# Editing a minibinder against Verticillium Ubiquitin-related modifier 1

Target, Ubiquitin-related modifier 1 (possibly one domain of it): MEETSLTVEFSGGLEMLFEDQRKHAVSIPSRSEDGQPATIAHLIDHLCKNVMKDSRKELFVLDDHIRPGILVLINDADWELEGEEAYELKAGDNILFVSTLHGG

Starting minibinder, 92 residues: GAREAARLTRRLIRELDEAAARGDDRRIEELVRRVMALYEYAKRNYGVTYLEAFLPVLAAFVERGEGYQDAARVARAHLVRLLIFFEEEARQ

The predicted pose of the binder on its target:
Amino acid sequence: MEETSLTVEFSGGLEMLFEDQRKHAVSIPSRSEDGQPATIAHLIDHLCKNVMKDSRKELFVLDDHIRPGILVLINDADWELEGEEAYELKAGDNILFVSTLHGG
Amino acid sequence: GAREAARLTRRLIRELDEAAARGDDRRIEELVRRVMALYEYAKRNYGVTYLEAFLPVLAAFVERGEGYQDAARVARAHLVRLLIFFEEEARQ
Repeated sequence: MEETSLTVEFSGGLEMLFEDQRKHAVSIPSRSEDGQPATIAHLIDHLCKNVMKDSRKELFVLDDHIRPGILVLINDADWELEGEEAYELKAGDNILFVSTLHGG
Repeated sequence: GAREAARLTRRLIRELDEAAARGDDRRIEELVRRVMALYEYAKRNYGVTYLEAFLPVLAAFVERGEGYQDAARVARAHLVRLLIFFEEEARQ
């Protein structure tokens, strides 16, 4: 039972999928079923299965990938600089998901 | 040119950090609009297209007039990507 603890934040309207709660303390197994280190891809799956309380998964993921137009910041850096879905999670990481879902 | 754009980008990062630290929402909004304009300059003059996702997000914060601490975090990330671009361009 090795877990990695991190902070996940949602903004730009995404928080409505997660109980209107901006910050979430998240613990995720440090390794996948394959024994590989847990990554952002595993975090996204975990969020959809265990944290999301809204049935509209399609506002967050499309075809098992984060929906286009959602920005991901890893410790305030654009995730494209850190390896995107393949970034290996570290204890204490801050992951911010930001969208344009502000109620219209 | 690219050297001048890199210098402006560094200044904007510094000013944005200062405004966010003080909770100066009006200043943050001004700086976000300048970040959006700087990206448009990069698109027009250098053909940059791979940072498009930042624009609608920043525009949404400005249109709604709220969430400026998050807007500052997004704008800063955008400025870092632009700085990398302009510094590389200045070496060529």

The target site combines hydrophobic strand residues (L71, L73, L96, V98) with polar neighbors (E9, S11, R22, N94, T100) and an acidic stretch (D76, D78, E80) beside L81. The binder meets it with helices 3 and 4. All structures and outcomes here come from a prediction model, and real binding may differ.

Each variant edits the working design, meaning the best binder so far. Edited residues always belong to the binder.

## Variant 1: A53->G/F54->I/V57->P

In helix 3, A53 grazes target L71, F54 rests on target L71 and D78, and V57 meets target L71, V98 and T100. What happens when all three change?

Prediction: The combination is computed to be strongly unfavorable, and no reliable complex emerges. Glycine and proline may destabilize the helix, although no edit is tested alone.

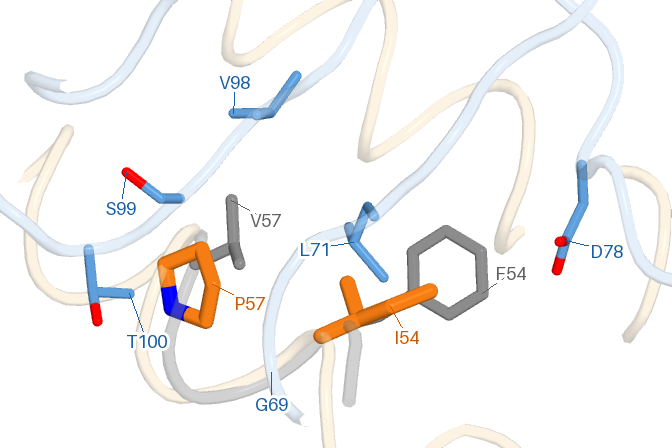
V57->P and F54->I overlaid on the earlier pose near target L71, D78 and V98, with old side chains gray, new ones orange and target residues blue. Throughout, dashed lines are the polar contacts of just the one model drawn; the discussion ignores those that don't recur across predictions.

## Variant 2: V74->R

V74 in helix 4 sits against target V98. How does arginine fare there?

Prediction: This edit is computed to be highly unfavorable, leaving the binder's placement uncertain. A long, charged side chain probably fits poorly against this hydrophobic surface.

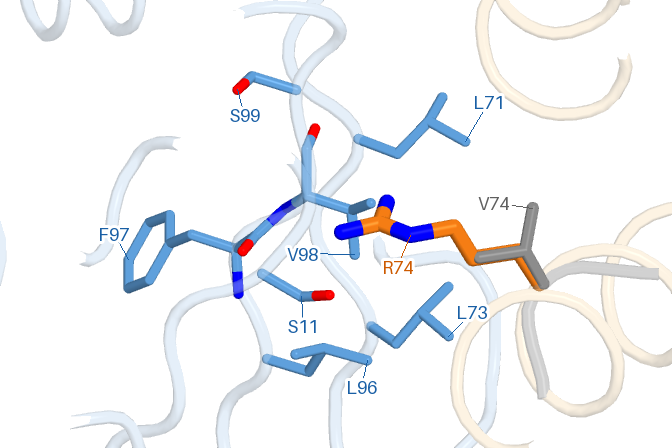
V74->R overlaid on the earlier pose, with target L73, L96 and V98.

## Variant 3: A77->Y

A77 in helix 4 contacts target L73. What does tyrosine do in its place?

Prediction: Tyrosine is computed to be very unfavorable, and the model finds no dependable binding arrangement. The space occupied by alanine's methyl group is likely too small for a ring.

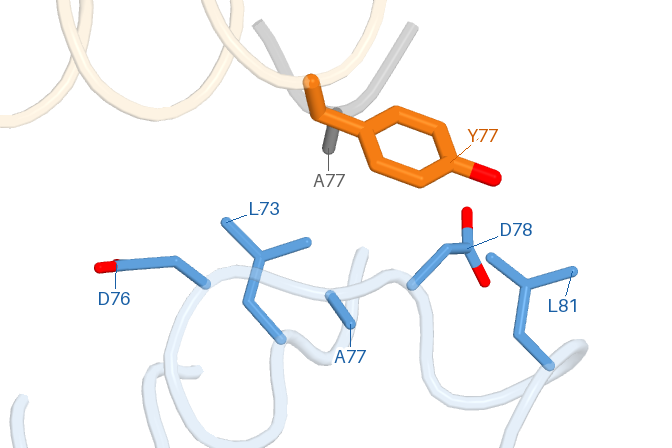
A77->Y beside target L73, D76 and L81.

## Variant 4: R26->E/A60->S/R64->G

R26 in helix 2 has no stable target contact, while in helix 3, A60 meets target T100 and R64 meets target H102. How does this trio of edits compare?

Prediction: It is computed to be strongly unfavorable. S60 only brushes target T100, H102 and G103, and neither G64 nor E26 holds a contact. Reduced packing and glycine's flexibility could both contribute.

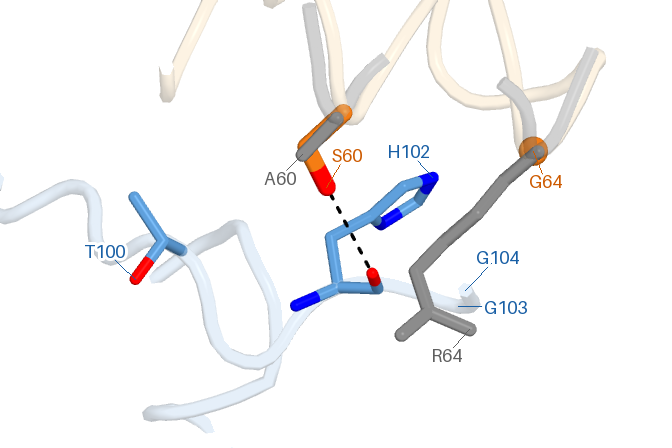
A60->S and R64->G with target T100, H102 and G103.

## Variant 5: F54->Y

The F54 ring in helix 3 lies against target L71 and D78. What follows from adding a hydroxyl?

Prediction: The edit is computed to be favorable and enters the working design. Y54 keeps both contacts and adds a hydrogen bond to target D78. Tyrosine likely suits this boundary because its ring covers leucine while its hydroxyl reaches the carboxylate.

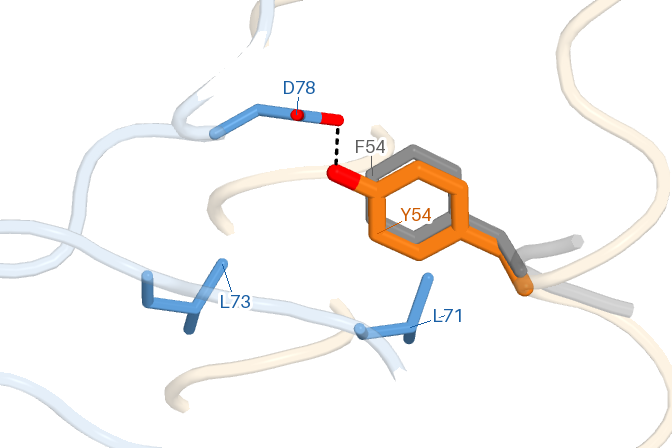
F54->Y with target L71, L73 and D78.

## Variant 6: P56->L

P56 in helix 3 lightly touches target T100. Does leucine make a difference?

Prediction: Leucine is computed to be unfavorable, so the working design keeps proline. L56 makes the same faint contact. Leucine usually suits a helix better than proline, and the contacts do not explain this result.

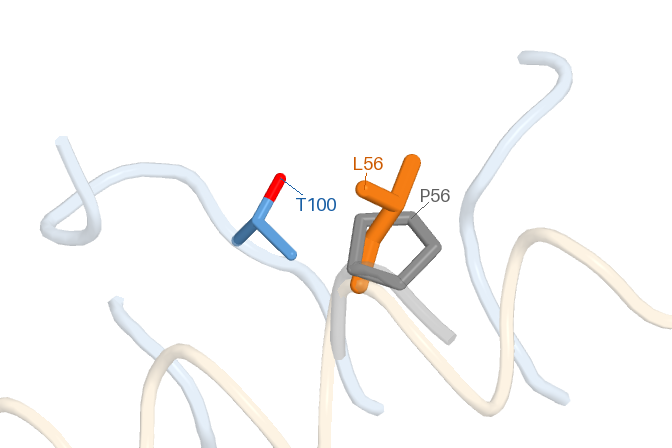
P56->L near target T100.

## Variant 7: Y54->W/V57->W/I84->W

Y54 contacts target L71 and D78, V57 meets target L71, V98 and T100, and I84 in helix 4 rests on target L81. What if each becomes tryptophan?

Prediction: The set is computed to be highly unfavorable, with no trustworthy placement of the binder. The large rings may crowd the interface, and the hydroxyl that bonds to target D78 is gone.

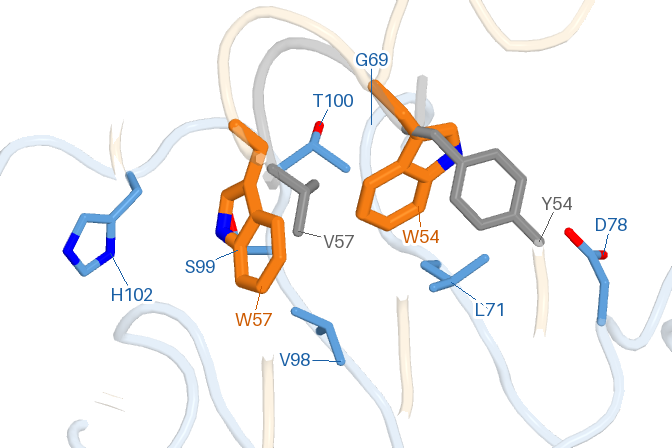
V57->W and Y54->W with target L71, D78 and T100.

## Variant 8: V57->L/F61->L/R64->K

Along helix 3, V57 touches target L71, V98 and T100, F61 touches target V98, and R64 touches target H102. How do chemically similar replacements perform?

Prediction: Together they are computed to be very unfavorable, and the complex becomes uncertain. Hydrophobicity and charge are broadly preserved, suggesting that shape matters at one or more of these positions.

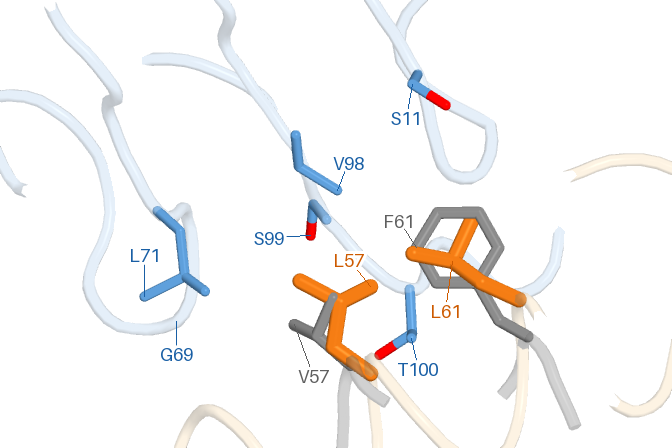
V57->L and F61->L with target L71, V98 and T100.

## Variant 9: P56->M/V57->T/V74->F

P56 skims target T100, V57 sits against target L71, V98 and T100, and V74 also meets target V98. What comes of replacing them together?

Prediction: The result is computed to be strongly unfavorable, without a reliable binding geometry. Threonine's hydroxyl may disturb nonpolar packing, or phenylalanine may be too bulky.

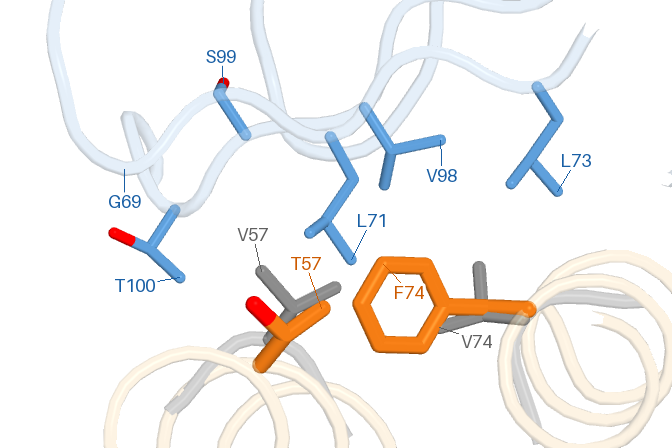
V57->T and V74->F overlaid on the earlier pose, with target L71, L73 and V98.

## Variant 10: E40->R/Y54->F/H78->R

E40 in helix 2 and H78 in helix 4 lack steady target partners, while Y54 contacts target L71 and hydrogen bonds to target D78. What is the net effect of these edits?

Prediction: The net effect is computed to be highly unfavorable. Binder R78 gains a salt bridge to target D78, but F54 retains only target L71, and R40 has no lasting contact. Losing the tyrosine hydrogen bond probably contributes, given variant 5, but may not explain the whole drop.

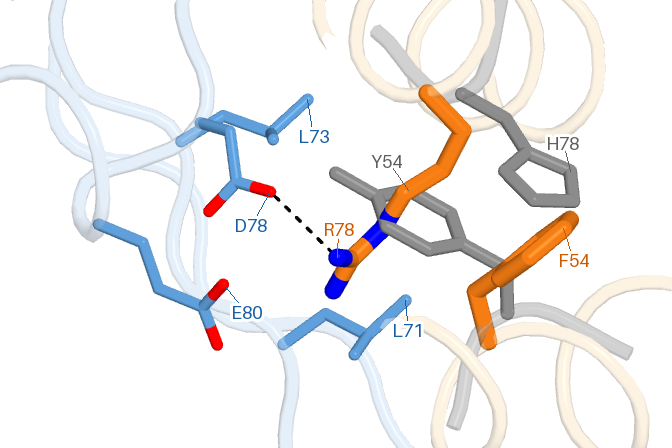
Y54->F and H78->R with target L71, D78 and E80.

## Variant 11: R7->E/E29->R/A53->T

R7 in helix 1 and E29 in helix 2 make no steady target contact, and A53 grazes target G69 and L71. How do two charge reversals and a threonine fare?

Prediction: They are computed to be favorable, and all three join the working design. T53 now packs against target G69 and L71, while E7 and R29 remain without target partners. Threonine may fill spare room at the interface, though the charge reversals could also matter.

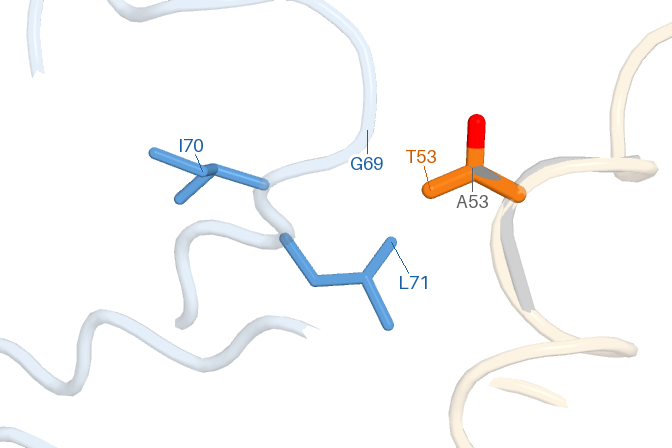
A53->T with target G69, I70 and L71.

## Variant 12: V57->I/E66->R/R73->Q

V57 now rests on target L71 and T100, and loop residue E66 has no stable target partner. R73 in helix 4 forms salt bridges with target E9 and D76 and a hydrogen bond with target N94, close to the like charge of target R22. What do these edits bring?

Prediction: The variant is computed to be very unfavorable and cannot be placed reliably. Neutral glutamine cannot form salt bridges, a plausible cost, and isoleucine may add crowding.

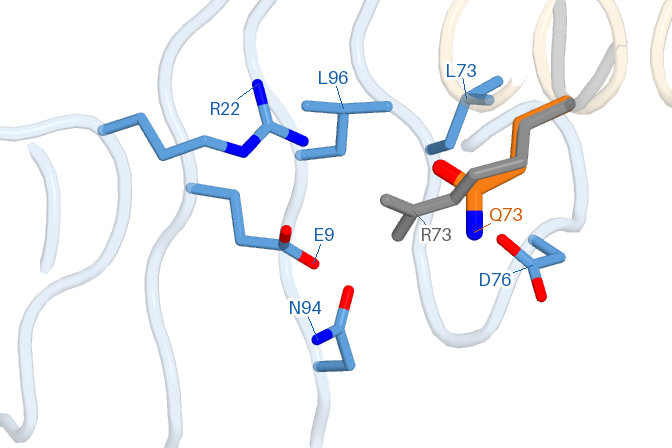
R73->Q overlaid on the earlier pose, with target E9, R22, D76 and N94.

## Variant 13: F61->W/R73->N/V80->W

F61 lies on target V98, R73 engages target E9, D76 and N94, and V80 in helix 4 brushes target L81. How do two tryptophans and an asparagine compare?

Prediction: They are computed to be strongly unfavorable, and no convincing complex appears. Asparagine lacks arginine's reach and charge, but the added bulk could equally be responsible.

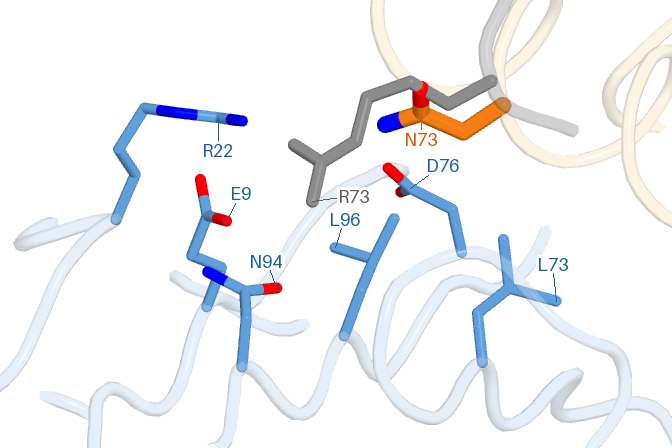
R73->N overlaid on the earlier pose, with target E9, D76 and N94.

## Variant 14: R73->K/V74->I/R81->P

R73 pairs with target E9 and D76, and V74 touches target V98. Further along helix 4, R81 lies against target D78, E80 and L81, forming salt bridges with both acids. What happens when these three change?

Prediction: This set is computed to be highly unfavorable, leaving the binding mode unresolved. Proline removes a charge and probably distorts the helix, so the milder lysine and isoleucine edits cannot be judged separately.

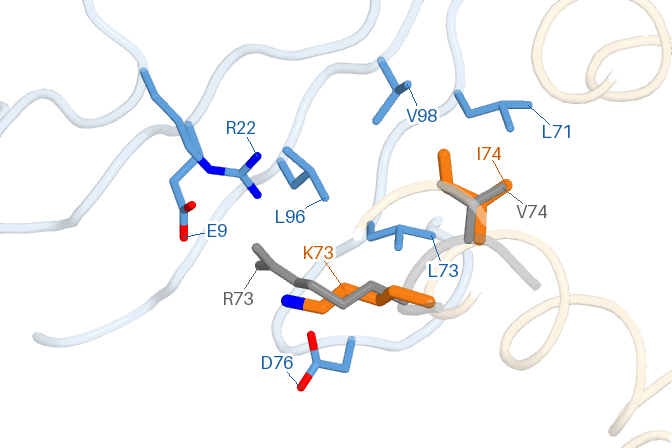
R73->K and V74->I with target E9, D76 and V98.

## Variant 15: E66->S/A77->Y/R81->Q

E66 holds no target contact, A77 meets target L73, and R81 engages target D78, E80 and L81. How does this combination fare?

Prediction: It is computed to be very unfavorable, with no dependable docked structure. A77->Y is already damaging alone in variant 3, and removing the charge of R81 may add to the cost.

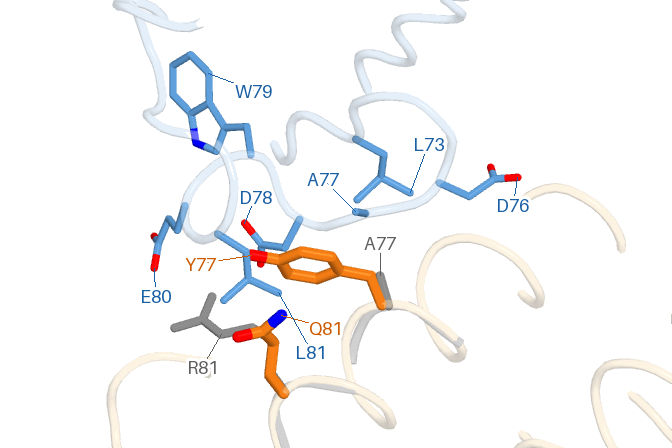
R81->Q and A77->Y overlaid on the earlier pose, with target L73, D78, E80 and L81.

## Variant 16: T53->S/R64->Y/R81->N

T53 sits against target G69 and L71, R64 against target H102, and R81 against target D78, E80 and L81. What do three uncharged polar replacements do?

Prediction: Their joint effect is computed to be strongly unfavorable. S53 only grazes its partners, Y64 keeps the contact with target H102, and N81 makes just a hydrogen bond to target D78. Lost salt bridges and looser packing are the likely causes.

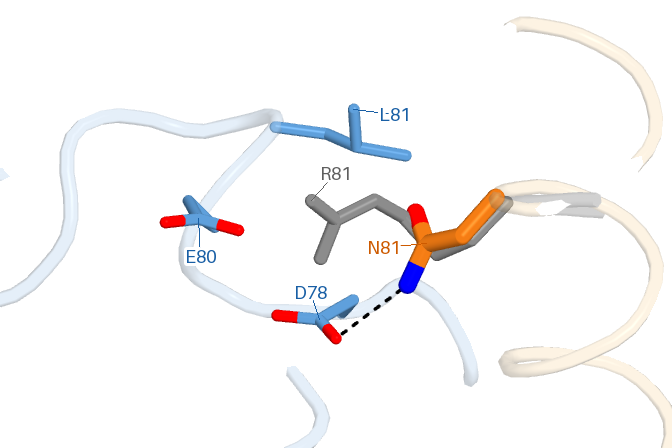
R81->N with target D78, E80 and L81.

## Variant 17: L8->E/T9->S/P56->L

L8 and T9 in helix 1 have no lasting target contacts, and P56 skims target T100. What is the effect of editing them together?

Prediction: The combination is computed to be favorable and becomes the working design. E8 and S9 gain no target partners, and L56 still only skims target T100, so the contacts offer no explanation. Because P56->L alone is unfavorable in variant 6, the helix 1 edits or those kept from variant 11 may make the difference.

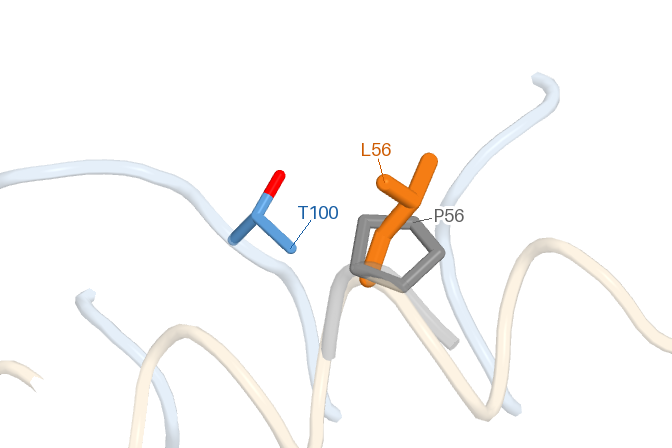
P56->L beside target T100.

## Variant 18: V74->L/V80->M/I84->F

V74 rests on target V98, while V80 brushes target L81 and I84 packs against it. How do larger hydrophobic residues perform?

Prediction: They are computed to be highly unfavorable. L74 reaches target L73 as well as V98, but M80 and F84 hold no steady contact, and binder D70 loses its packing against target S11. The extra bulk may shift how helix 4 sits.

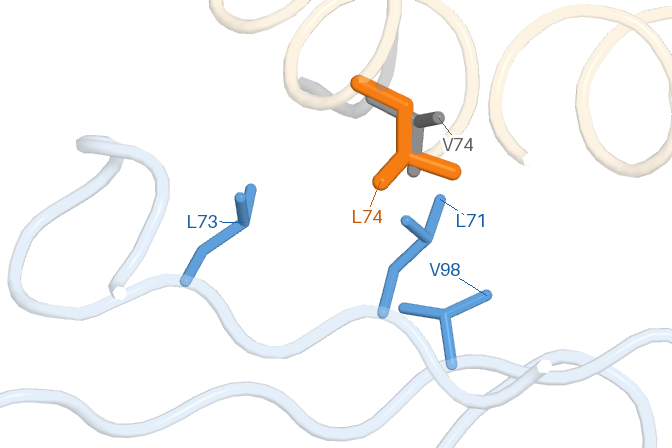
V74->L with target L71, L73 and V98.

## Variant 19: L56->P/R73->Y/R81->M

L56 lightly touches target T100, R73 pairs with target E9 and D76, and R81 pairs with target D78 and E80. What follows from restoring proline and replacing both arginines?

Prediction: The change is computed to be very unfavorable, and the binder has no reliable position. Neither tyrosine nor methionine can supply the salt bridges, which probably accounts for much of the loss.

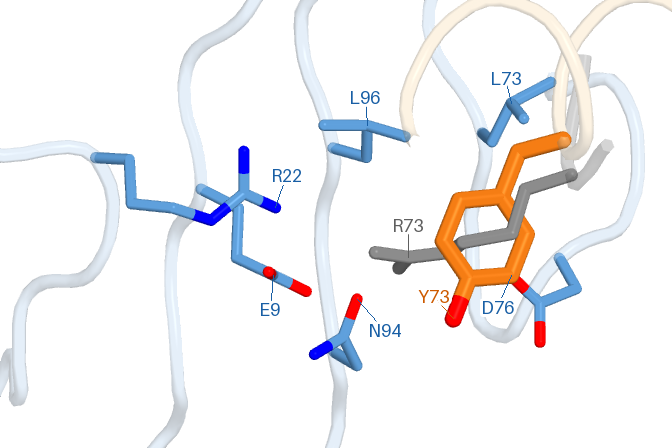
R73->Y overlaid on the earlier pose, with target E9, D76 and N94.

## The final design

The overall best is variant 17, carrying R7->E/L8->E/T9->S/E29->R/A53->T/F54->Y/P56->L. It is computed to be far more favorable than the start, and its interface is predicted with confidence.

Final sequence: GAREAAEESRRLIRELDEAAARGDDRRIRELVRRVMALYEYAKRNYGVTYLETYLLVLAAFVERGEGYQDAARVARAHLVRLLIFFEEEARQ

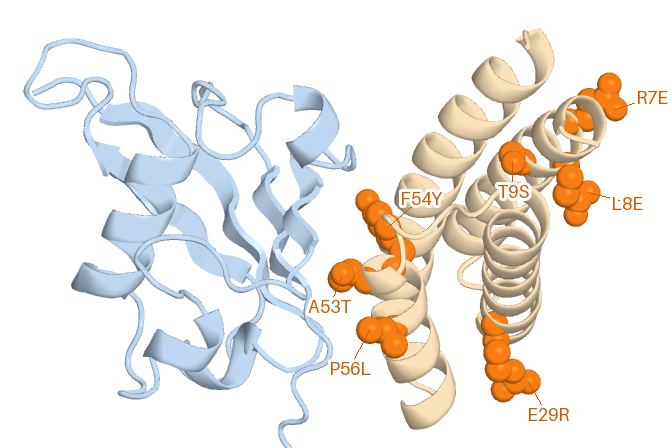
The whole final complex, with the target pale blue, the binder pale orange and side chains that differ from the start as orange spheres.

## What this target wants from a binder

On binder helix 3, the predictions favor tyrosine at 54, covering target L71 and hydrogen bonding to target D78. This is the only gain traced to a single edit. Binder T53 adds packing against target G69 and L71, although it arrives with other edits.

In the hydrophobic center, the favored design keeps V57 on target L71 and T100, F61 and V74 on target V98, small A77 on target L73, and I84 on target L81. Around these it matches charges: binder R73 with target E9 and D76, and binder R81 with target D78 and E80. Binder D70, which is never edited, pairs with target R22 and hydrogen bonds to target S11.

The predictions argue most directly against arginine at binder position 74 and tyrosine at 77. With less certainty, since the edits come in groups, they also favor keeping R73 and R81, preserving the size and shape of the hydrophobic contacts, and avoiding glycine or proline where the helices press against the target.